The target is the putative tyrosine-protein phosphatase OCA1: MNYQNLIPPINFGYVEENLYRFGQPNELNFPFVEKLGIKTILWLALEEPNQKFLNFIDDQEIQFYHLGAGQNSSTDPITEETIVDSLNIILDVTKYPLAIVCNVGRHQTGTLVGCLRKLQGWNLSSIFDEYRRFAGPKVRLSNEQFIELFDTDLVSIPLDPPKWIYR

The starting design is a 79-residue minibinder: SDADFDERVARWLERFIRRIAVYFPDGIPPSWTEALKLNFVALVSELSEEGPVDPDGVLEFAGHQFLESAAIARDMANQ

Here is the predicted structure of the unmutated complex.
Amino acid sequence: MNYQNLIPPINFGYVEENLYRFGQPNELNFPFVEKLGIKTILWLALEEPNQKFLNFIDDQEIQFYHLGAGQNSSTDPITEETIVDSLNIILDVTKYPLAIVCNVGRHQTGTLVGCLRKLQGWNLSSIFDEYRRFAGPKVRLSNEQFIELFDTDLVSIPLDPPKWIYR
Amino acid sequence: SDADFDERVARWLERFIRRIAVYFPDGIPPSWTEALKLNFVALVSELSEEGPVDPDGVLEFAGHQFLESAAIARDMANQ
């Protein structure tokens, strides 16, 4: 195997088994992303992915959810509705392997993963450590506040959820 | 301006490439150099929209992402 062609996209991370997070891949990242065997992508940015990534998604027959389309502006905070809709998909094992993607994988992706960790019962210090690790040098305190105030009761855990939900 | 921004990003990218070169004793593969350049430009562009950018903080963040990415790529190739 020639590892020189397996280059992860920007801000790549493992969230849970067969659950990935990253920023918008460029075409040089496509061999790596293909190897993940992704079945579903949650796209959290307001703008559509670029044309090369859209073509890749179509060619791989990946199920695509443009969950960021409801924002008024690319700088608007991610909404509670978007988080709940995203978590409902993340809790559906038939959607796996699954990737959570935005432009650079920092803020929208980080807020959703933070809310997932809250749903999983992580303490806030661990949640914020993970958020900040992927957000880099410019964290957004409003996103951390959103995670802290997110009401996990808005999410109904299905009868057959991912096994890692309550490890 | 756009030209001034591009010149600054090119200088910061050069510093980044020098930092990671120690992990490639036989030279950085060209595909890795190009992919990292694209990732670095995207990162700096987003950070710059959020206000002034400290190059040392950006380089540290990009370096950590690179180290994790390289380890993941090696593990993936061994599967």
């Amino acid at each position: 195997m020639n590892y020189q062609n397996l280059i992860p996209p920007i801000n790549f991370g493992y969230v849970e088994e067969n659950l990935y997070r990253f920023g918008q891949p460029n075409e040089l990242n496509f061999p790596f992303v293909e190897k993940l065997g992704i079945k579903t992508i949650l796209w959290l940015a307001l703008e559509e992915p670029n044309q090369k990534f859209l073509n890749f998604i179509d060619d791989q027959e990946i199920q695509f959810y443009h969950l960021g389309a409801g924002q008024n502006s690319s700088t608007d905070p991610i909404t509670e509705e978007t988080i709940v809709d995203s978590l409902n998909i993340i809790l559906d094992v038939t959607k796996y392997p699954l990737a959570i993607v935005c432009n650079v994988g920092r803020h929208q992706t980080g807020t959703l993963v933070g809310c997932l960790r809250k749903l999983q019962g992580w303490n806030l210090s661990s949640i914020f450590d993970e958020y900040r690790r992927f957000a880099g040098p410019k964290v957004r305190l409003s996103n951390e506040q959103f995670i802290e105030l997110f009401d996990t009761d808005l999410v109904s855990i299905p009868l057959d959820p991912p096994k890692w939900i309550y490890r | 301006s756009d030209a001034d921004f591009d010149e600054r990003v090119a200088r910061w990218l050069e510093r980044f490439i020098r930092r990671i070169a120690v992990y490639f004793p036989d030279g950085i593969p060209p595909s890795w150099t190009e992919a990292l350049k694209l990732n670095f430009v995207a990162l700096v562009s987003e950070l710059s929209e959020e206000g002034p950018v400290d190059p040392d903080g950006v380089l540290e963040f990009a370096g950590h992402q690179f180290l994790e990415s390289a380890a993941i790529a090696r593990d993936m190739a061994n599967q």

The site runs from the target's N-terminal loop (Y3 to F12), past a hydrophobic patch around F32, to a basic region formed by R106, R133, K138 and R140. The binder covers it mainly with its second and third helices. Binder W32 lies against target Q4, I7 and P8, binder I72 and M76 meet the F32 patch, and binder E46, E50 and E68 pair with target arginines. Every structure and outcome here comes from computation, with nothing measured in an assay.

The first variant combines A62M and S69D, and its predicted interaction with the target benefits. M62 makes no steady contact, while D69 rests on target P8 just as the serine did. Binder A73 gains target L6, but other contacts are lost, so the cause is unclear. Both edits enter the running best.

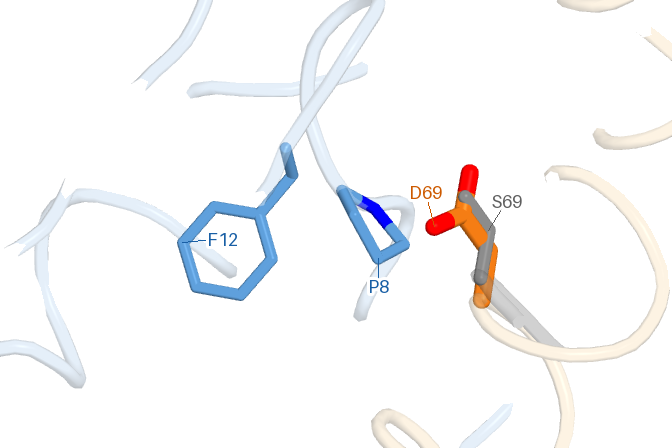
S69D beside target P8 and F12, with the old side chain gray, the new one orange and target residues blue. In every panel, a dashed line is a polar contact in that particular model; the description keeps to bonds found in a majority of the models.

In this model, L47P, D69T and M76F together appear to leave the binder far worse at binding. Binder L47 lay against target R106, P137 and K138; proline gives these up for target T75 and R140, and neighbouring binder E50 loses its bonds to R106 and H107. T69 keeps target P8, and F76 trades target L6 for L36. Proline lacks a backbone NH and may distort the helix, though it is not tested alone.

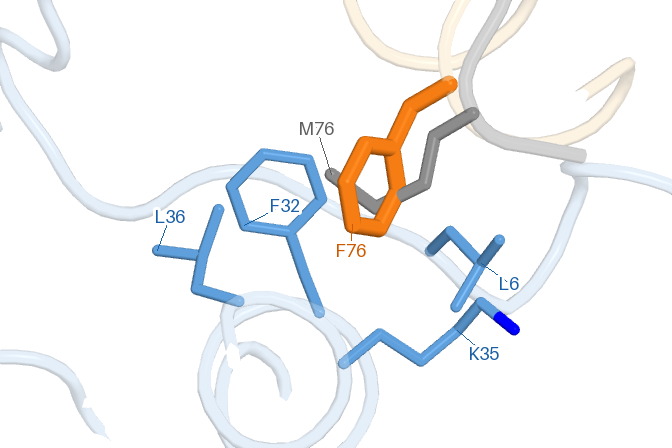
M76F among target L6, F32, K35 and L36.

After E34M, D69S and A73I, predicted affinity falls sharply relative to the running best. M34 still meets target L28, S69 only grazes target P8, and I73 exchanges target L6 for P8 while keeping Y3. Binder S31 also loses its hydrogen bond to target Q4. A branched side chain at 73 may crowd the target's N-terminal loop, but the edits cannot be separated.

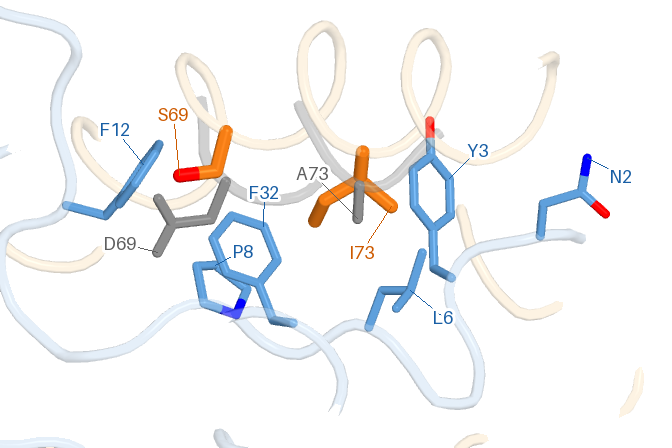
A73I and D69S near target Y3, L6 and P8.

N39E, E50F and A73E yield a binder predicted to grip the target far less firmly. The model cannot place it reliably, so its new contacts are unknown. Phenylalanine cannot replace binder E50's salt bridges to target R106 and R140 or its hydrogen bond to H107. The new glutamates also put charge where the binder touched target I10, Y3 and L6, so any of these edits could contribute.

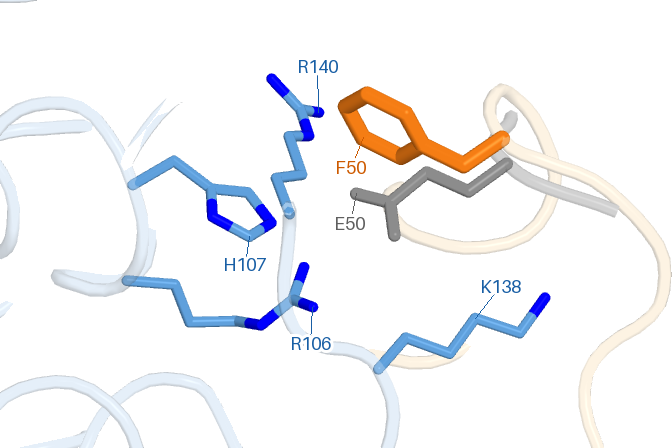
E50F, laid onto the earlier pose, with target R106, H107, K138 and R140.

Next comes I17G alone, which I'd call a predicted winner for binding. Neither side chain at this first-helix position contacts the target steadily. Yet binder Y23 gains a backbone hydrogen bond to target Y3, and binder F24 and P25 settle against target Y3 and M1, while binder S31 and W32 loosen from Q4. Removing bulk may let this part of the binder shift toward the target's tail. G17 joins the running best.

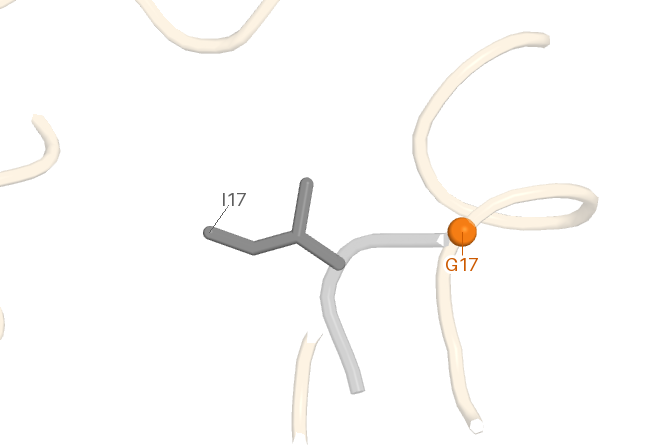
I17G, with the old binder laid onto the new pose and no target residue close enough to draw.

Upon E46K, R74Y and A77L, the complex is expected to form less readily. K46 still touches target V104 but loses the salt bridge to R106, setting one positive charge near another. Y74 keeps target Y3, and L77 adds target M1 to N2 and Y3. The charge reversal is the likeliest cost, although the other edits may share the blame.

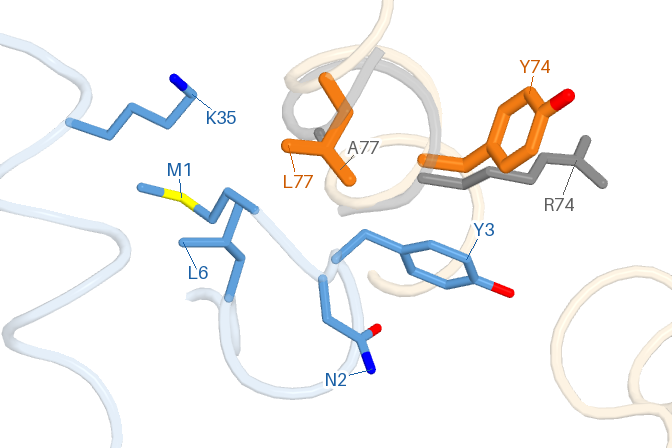
A77L and R74Y near target M1, N2 and Y3.

With N39D and M76L, the modelled interaction is essentially unaffected. D39 sits on target I10 as asparagine did, and L76 covers target F32 and K35 as methionine did. Similar size and chemistry seem to suffice at 76, but the running best stays as it is.

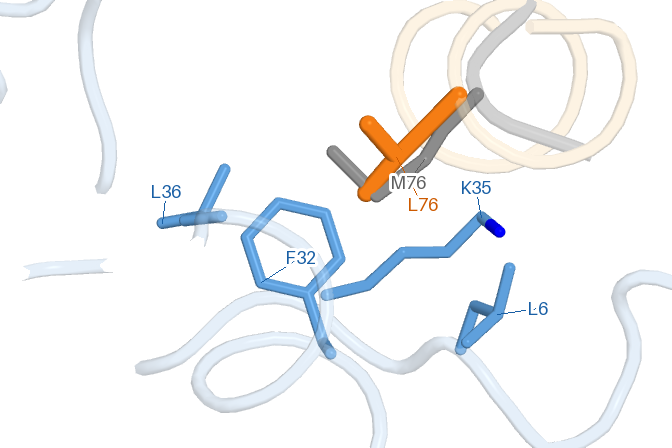
M76L facing target L6, F32, K35 and L36.

L13E, T33V and E49D appear, in this model, to leave binding about where it was. Binder positions 13 and 33 have no steady target contact before or after, and shortening E49 removes only a glancing touch on target T75. None is adopted.

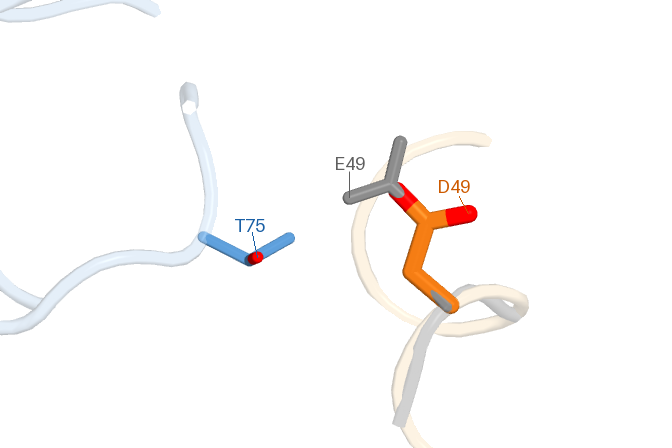
E49D near target T75.

Following S31N and M76L, predicted affinity is roughly maintained. Binder S31 only brushed target Q4, I7 and L28, whereas the longer asparagine hydrogen-bonds to N5 and the Q4 backbone and rests on I7. L76 again covers target F32 and K35. Binder P25 and L43 lose contacts, and the new bonds bring no net gain, so the pair is set aside.

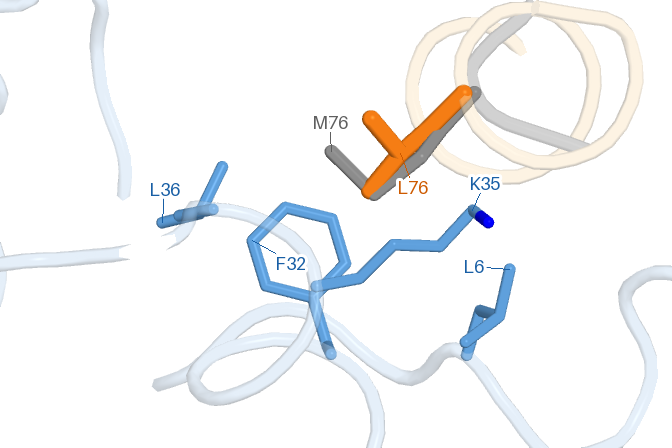
M76L beside target F32 and K35, with L6 and L36 nearby.

N39D by itself yields a binder expected to grip about as firmly as the running best. Aspartate has nearly the shape of asparagine and keeps the contact with target I10. Binder L43 slips off target I10 and V104 without evident cost, and N39 is retained.

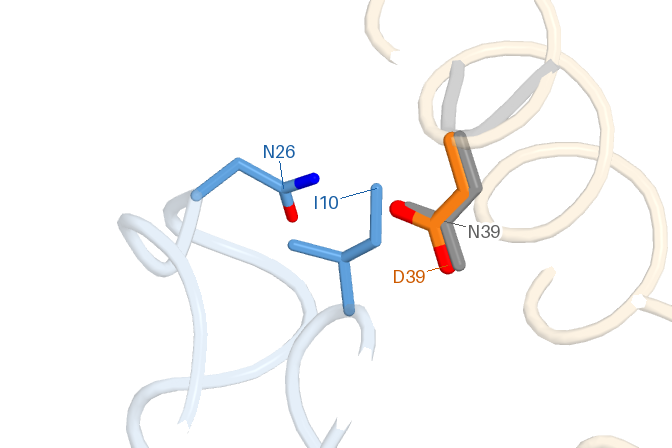
N39D beside target I10 and N26.

As for R8F, S31N and T33V together, I'd call them a winner in the predictions. N31 again bonds to target Q4 and N5 and lies on I7, and binder Q65 recovers a hydrogen bond to the backbone of target N11. Binder positions 8 and 33 remain without steady contacts. Since S31N and T33V each appeared in neutral variants, the gain may come from R8F or from the combination. All three enter the running best.

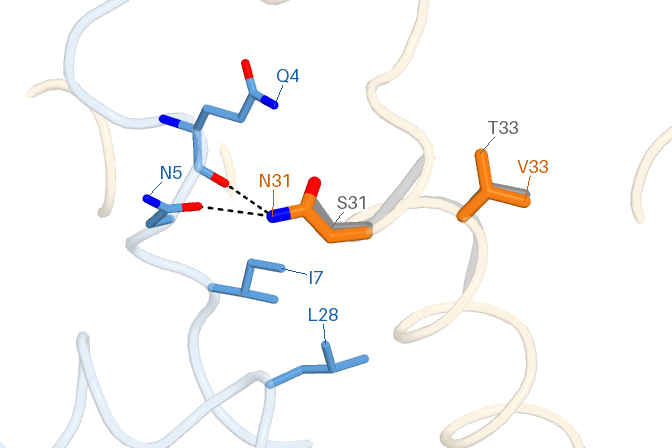
S31N and T33V near target Q4, N5, I7 and L28.

Upon L43E and F61W, the modelled complex forms less readily. E43 turns a marginal contact into a salt bridge with target R106, but binder E50 loses its own bridge to that arginine. W61 leaves target F134 and reaches N11 and the R133 backbone, while binder Q65 loses contacts with N11. Both new side chains may be competing with their neighbours for partners that were already engaged.

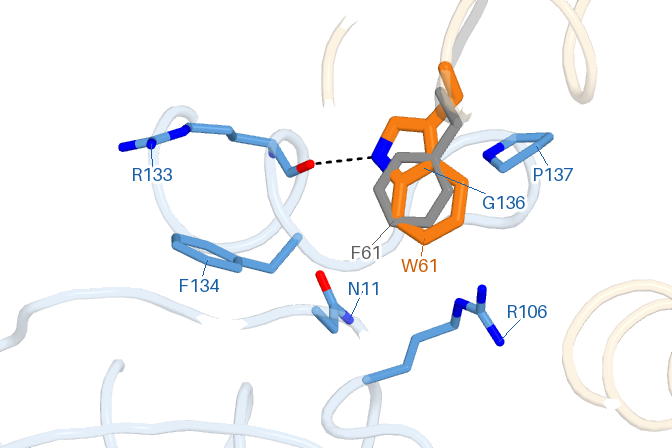
F61W among target N11, R133, F134, G136 and P137.

With W32E, G51V and R74N, the predicted interaction suffers. E32 keeps target I7 but loses tryptophan's contact with P8 and its hydrogen bond to Q4. V51 touches target K138 without glycine's backbone hydrogen bond, and N74 lets go of target Y3, as do binder Y23 and F24. Each edit removes something, so the loss cannot be pinned on one.

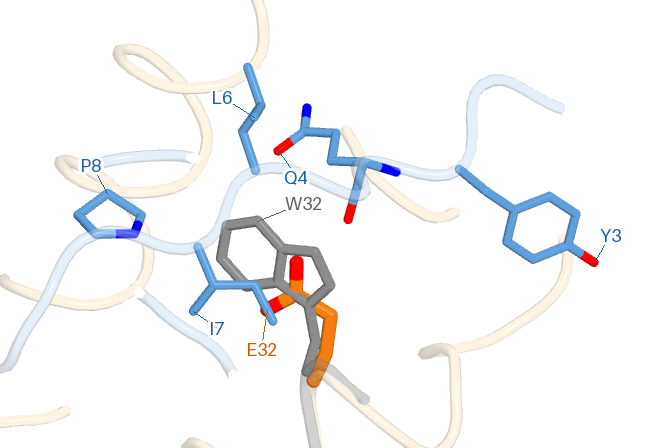
W32E against target Y3, Q4, L6, I7 and P8.

In this model, Q65E and E68S appear to make binding neither better nor worse. E65 keeps a hydrogen bond to the backbone of target N11 and now leans on I10. S68 gives up the salt bridge to target R133, which suggests that this bridge is dispensable, unless E65 compensates. The running best is unchanged.

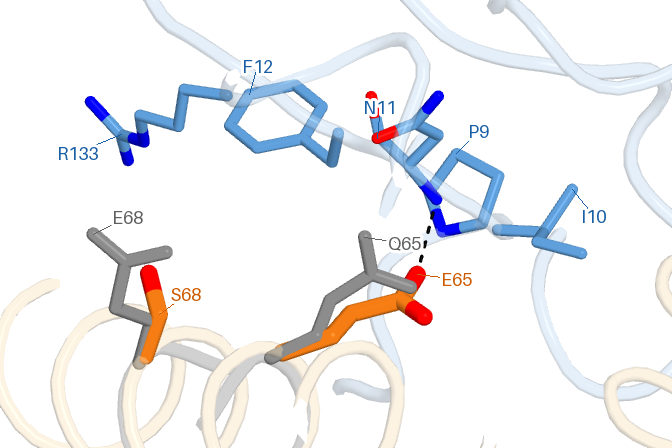
Q65E and E68S near target I10, N11 and R133.

Following N39H and E46D, computed affinity holds about steady. H39 adds target P9 to its contact with I10, and D46 preserves both the touch on target V104 and the salt bridge to R106. Set beside the E46K variant, this suggests that charge matters more than length at 46. Neither edit is kept.

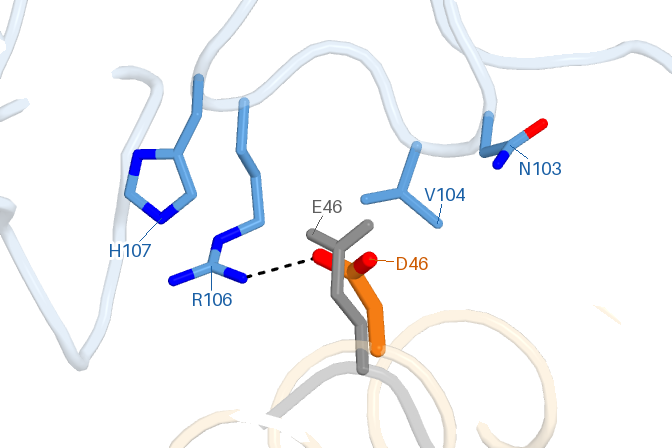
E46D with target N103, V104, R106 and H107.

A42D and A77F yield a binder predicted to hold on about as firmly. Like the alanine before it, D42 hardly reaches target I10 and V104. F77 adds target L6 to N2 and Y3, but binder F24 loses target M1 and binder N78 loses its hydrogen bond to target N2. The larger ring seems only to trade contacts, and the pair is dropped.

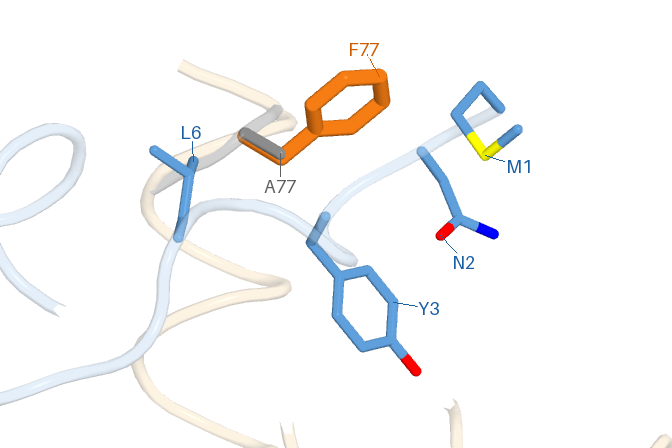
A77F beside target M1, N2, Y3 and L6.

N39D, now made on the running best that carries N31, is an edit I'd call neutral for predicted binding. D39 again rests on target I10, and binder L47 loses its contact with target R106 at no clear cost. The asparagine stays.

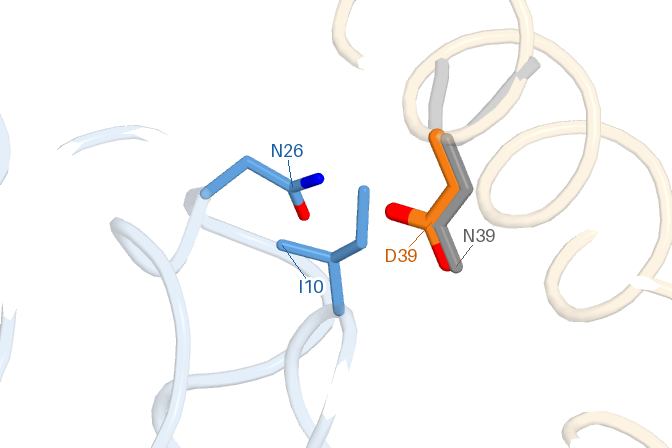
N39D with target I10 and N26.

The best design overall carries R8F, I17G, S31N, T33V, A62M and S69D. It is predicted to bind far better than the start, and its interface is modelled with confidence.

Its sequence is: SDADFDEFVARWLERFGRRIAVYFPDGIPPNWVEALKLNFVALVSELSEEGPVDPDGVLEFMGHQFLEDAAIARDMANQ

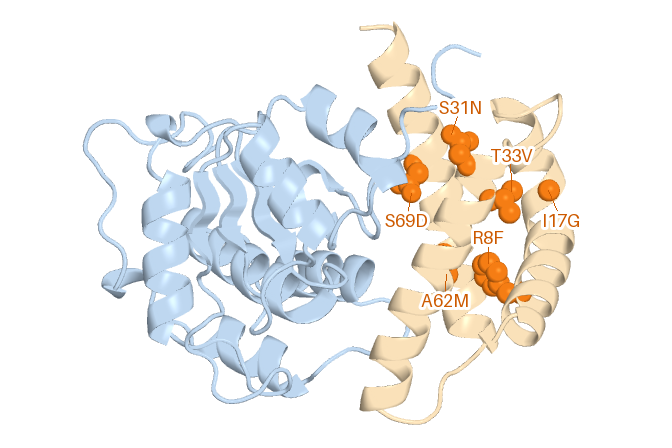
The final complex, with the target pale blue, the binder pale orange and side chains that differ from the start as orange spheres.

The predictions favor a binder that meets the target's basic region with acids: glutamate at 50 for target R106, H107 and R140, and glutamate or aspartate at 46. Nearby, they favor keeping binder L47, G51 and P52, whose backbones bond to target K138, and F61 against target F134 to P137. Along the target's N-terminal loop, the favored binder has Y23 and F24 at target Y3, N31 and W32 around Q4 to P8, and D69 and a small A73 near P8 and L6. The F32 patch is served by binder I72 and a methionine or leucine at 76. Binder position 39 accepts aspartate or histidine, and 68 may not need its charge.

The changes to avoid, all inferred from combined edits, are lysine at 46, proline at 47, loss of E50, W32 or G51, larger residues at 73, and side chains at 43 or 61 that compete with their neighbours. Extra contacts do not guarantee a predicted gain, and positions away from the interface deserve attention, as I17G shows.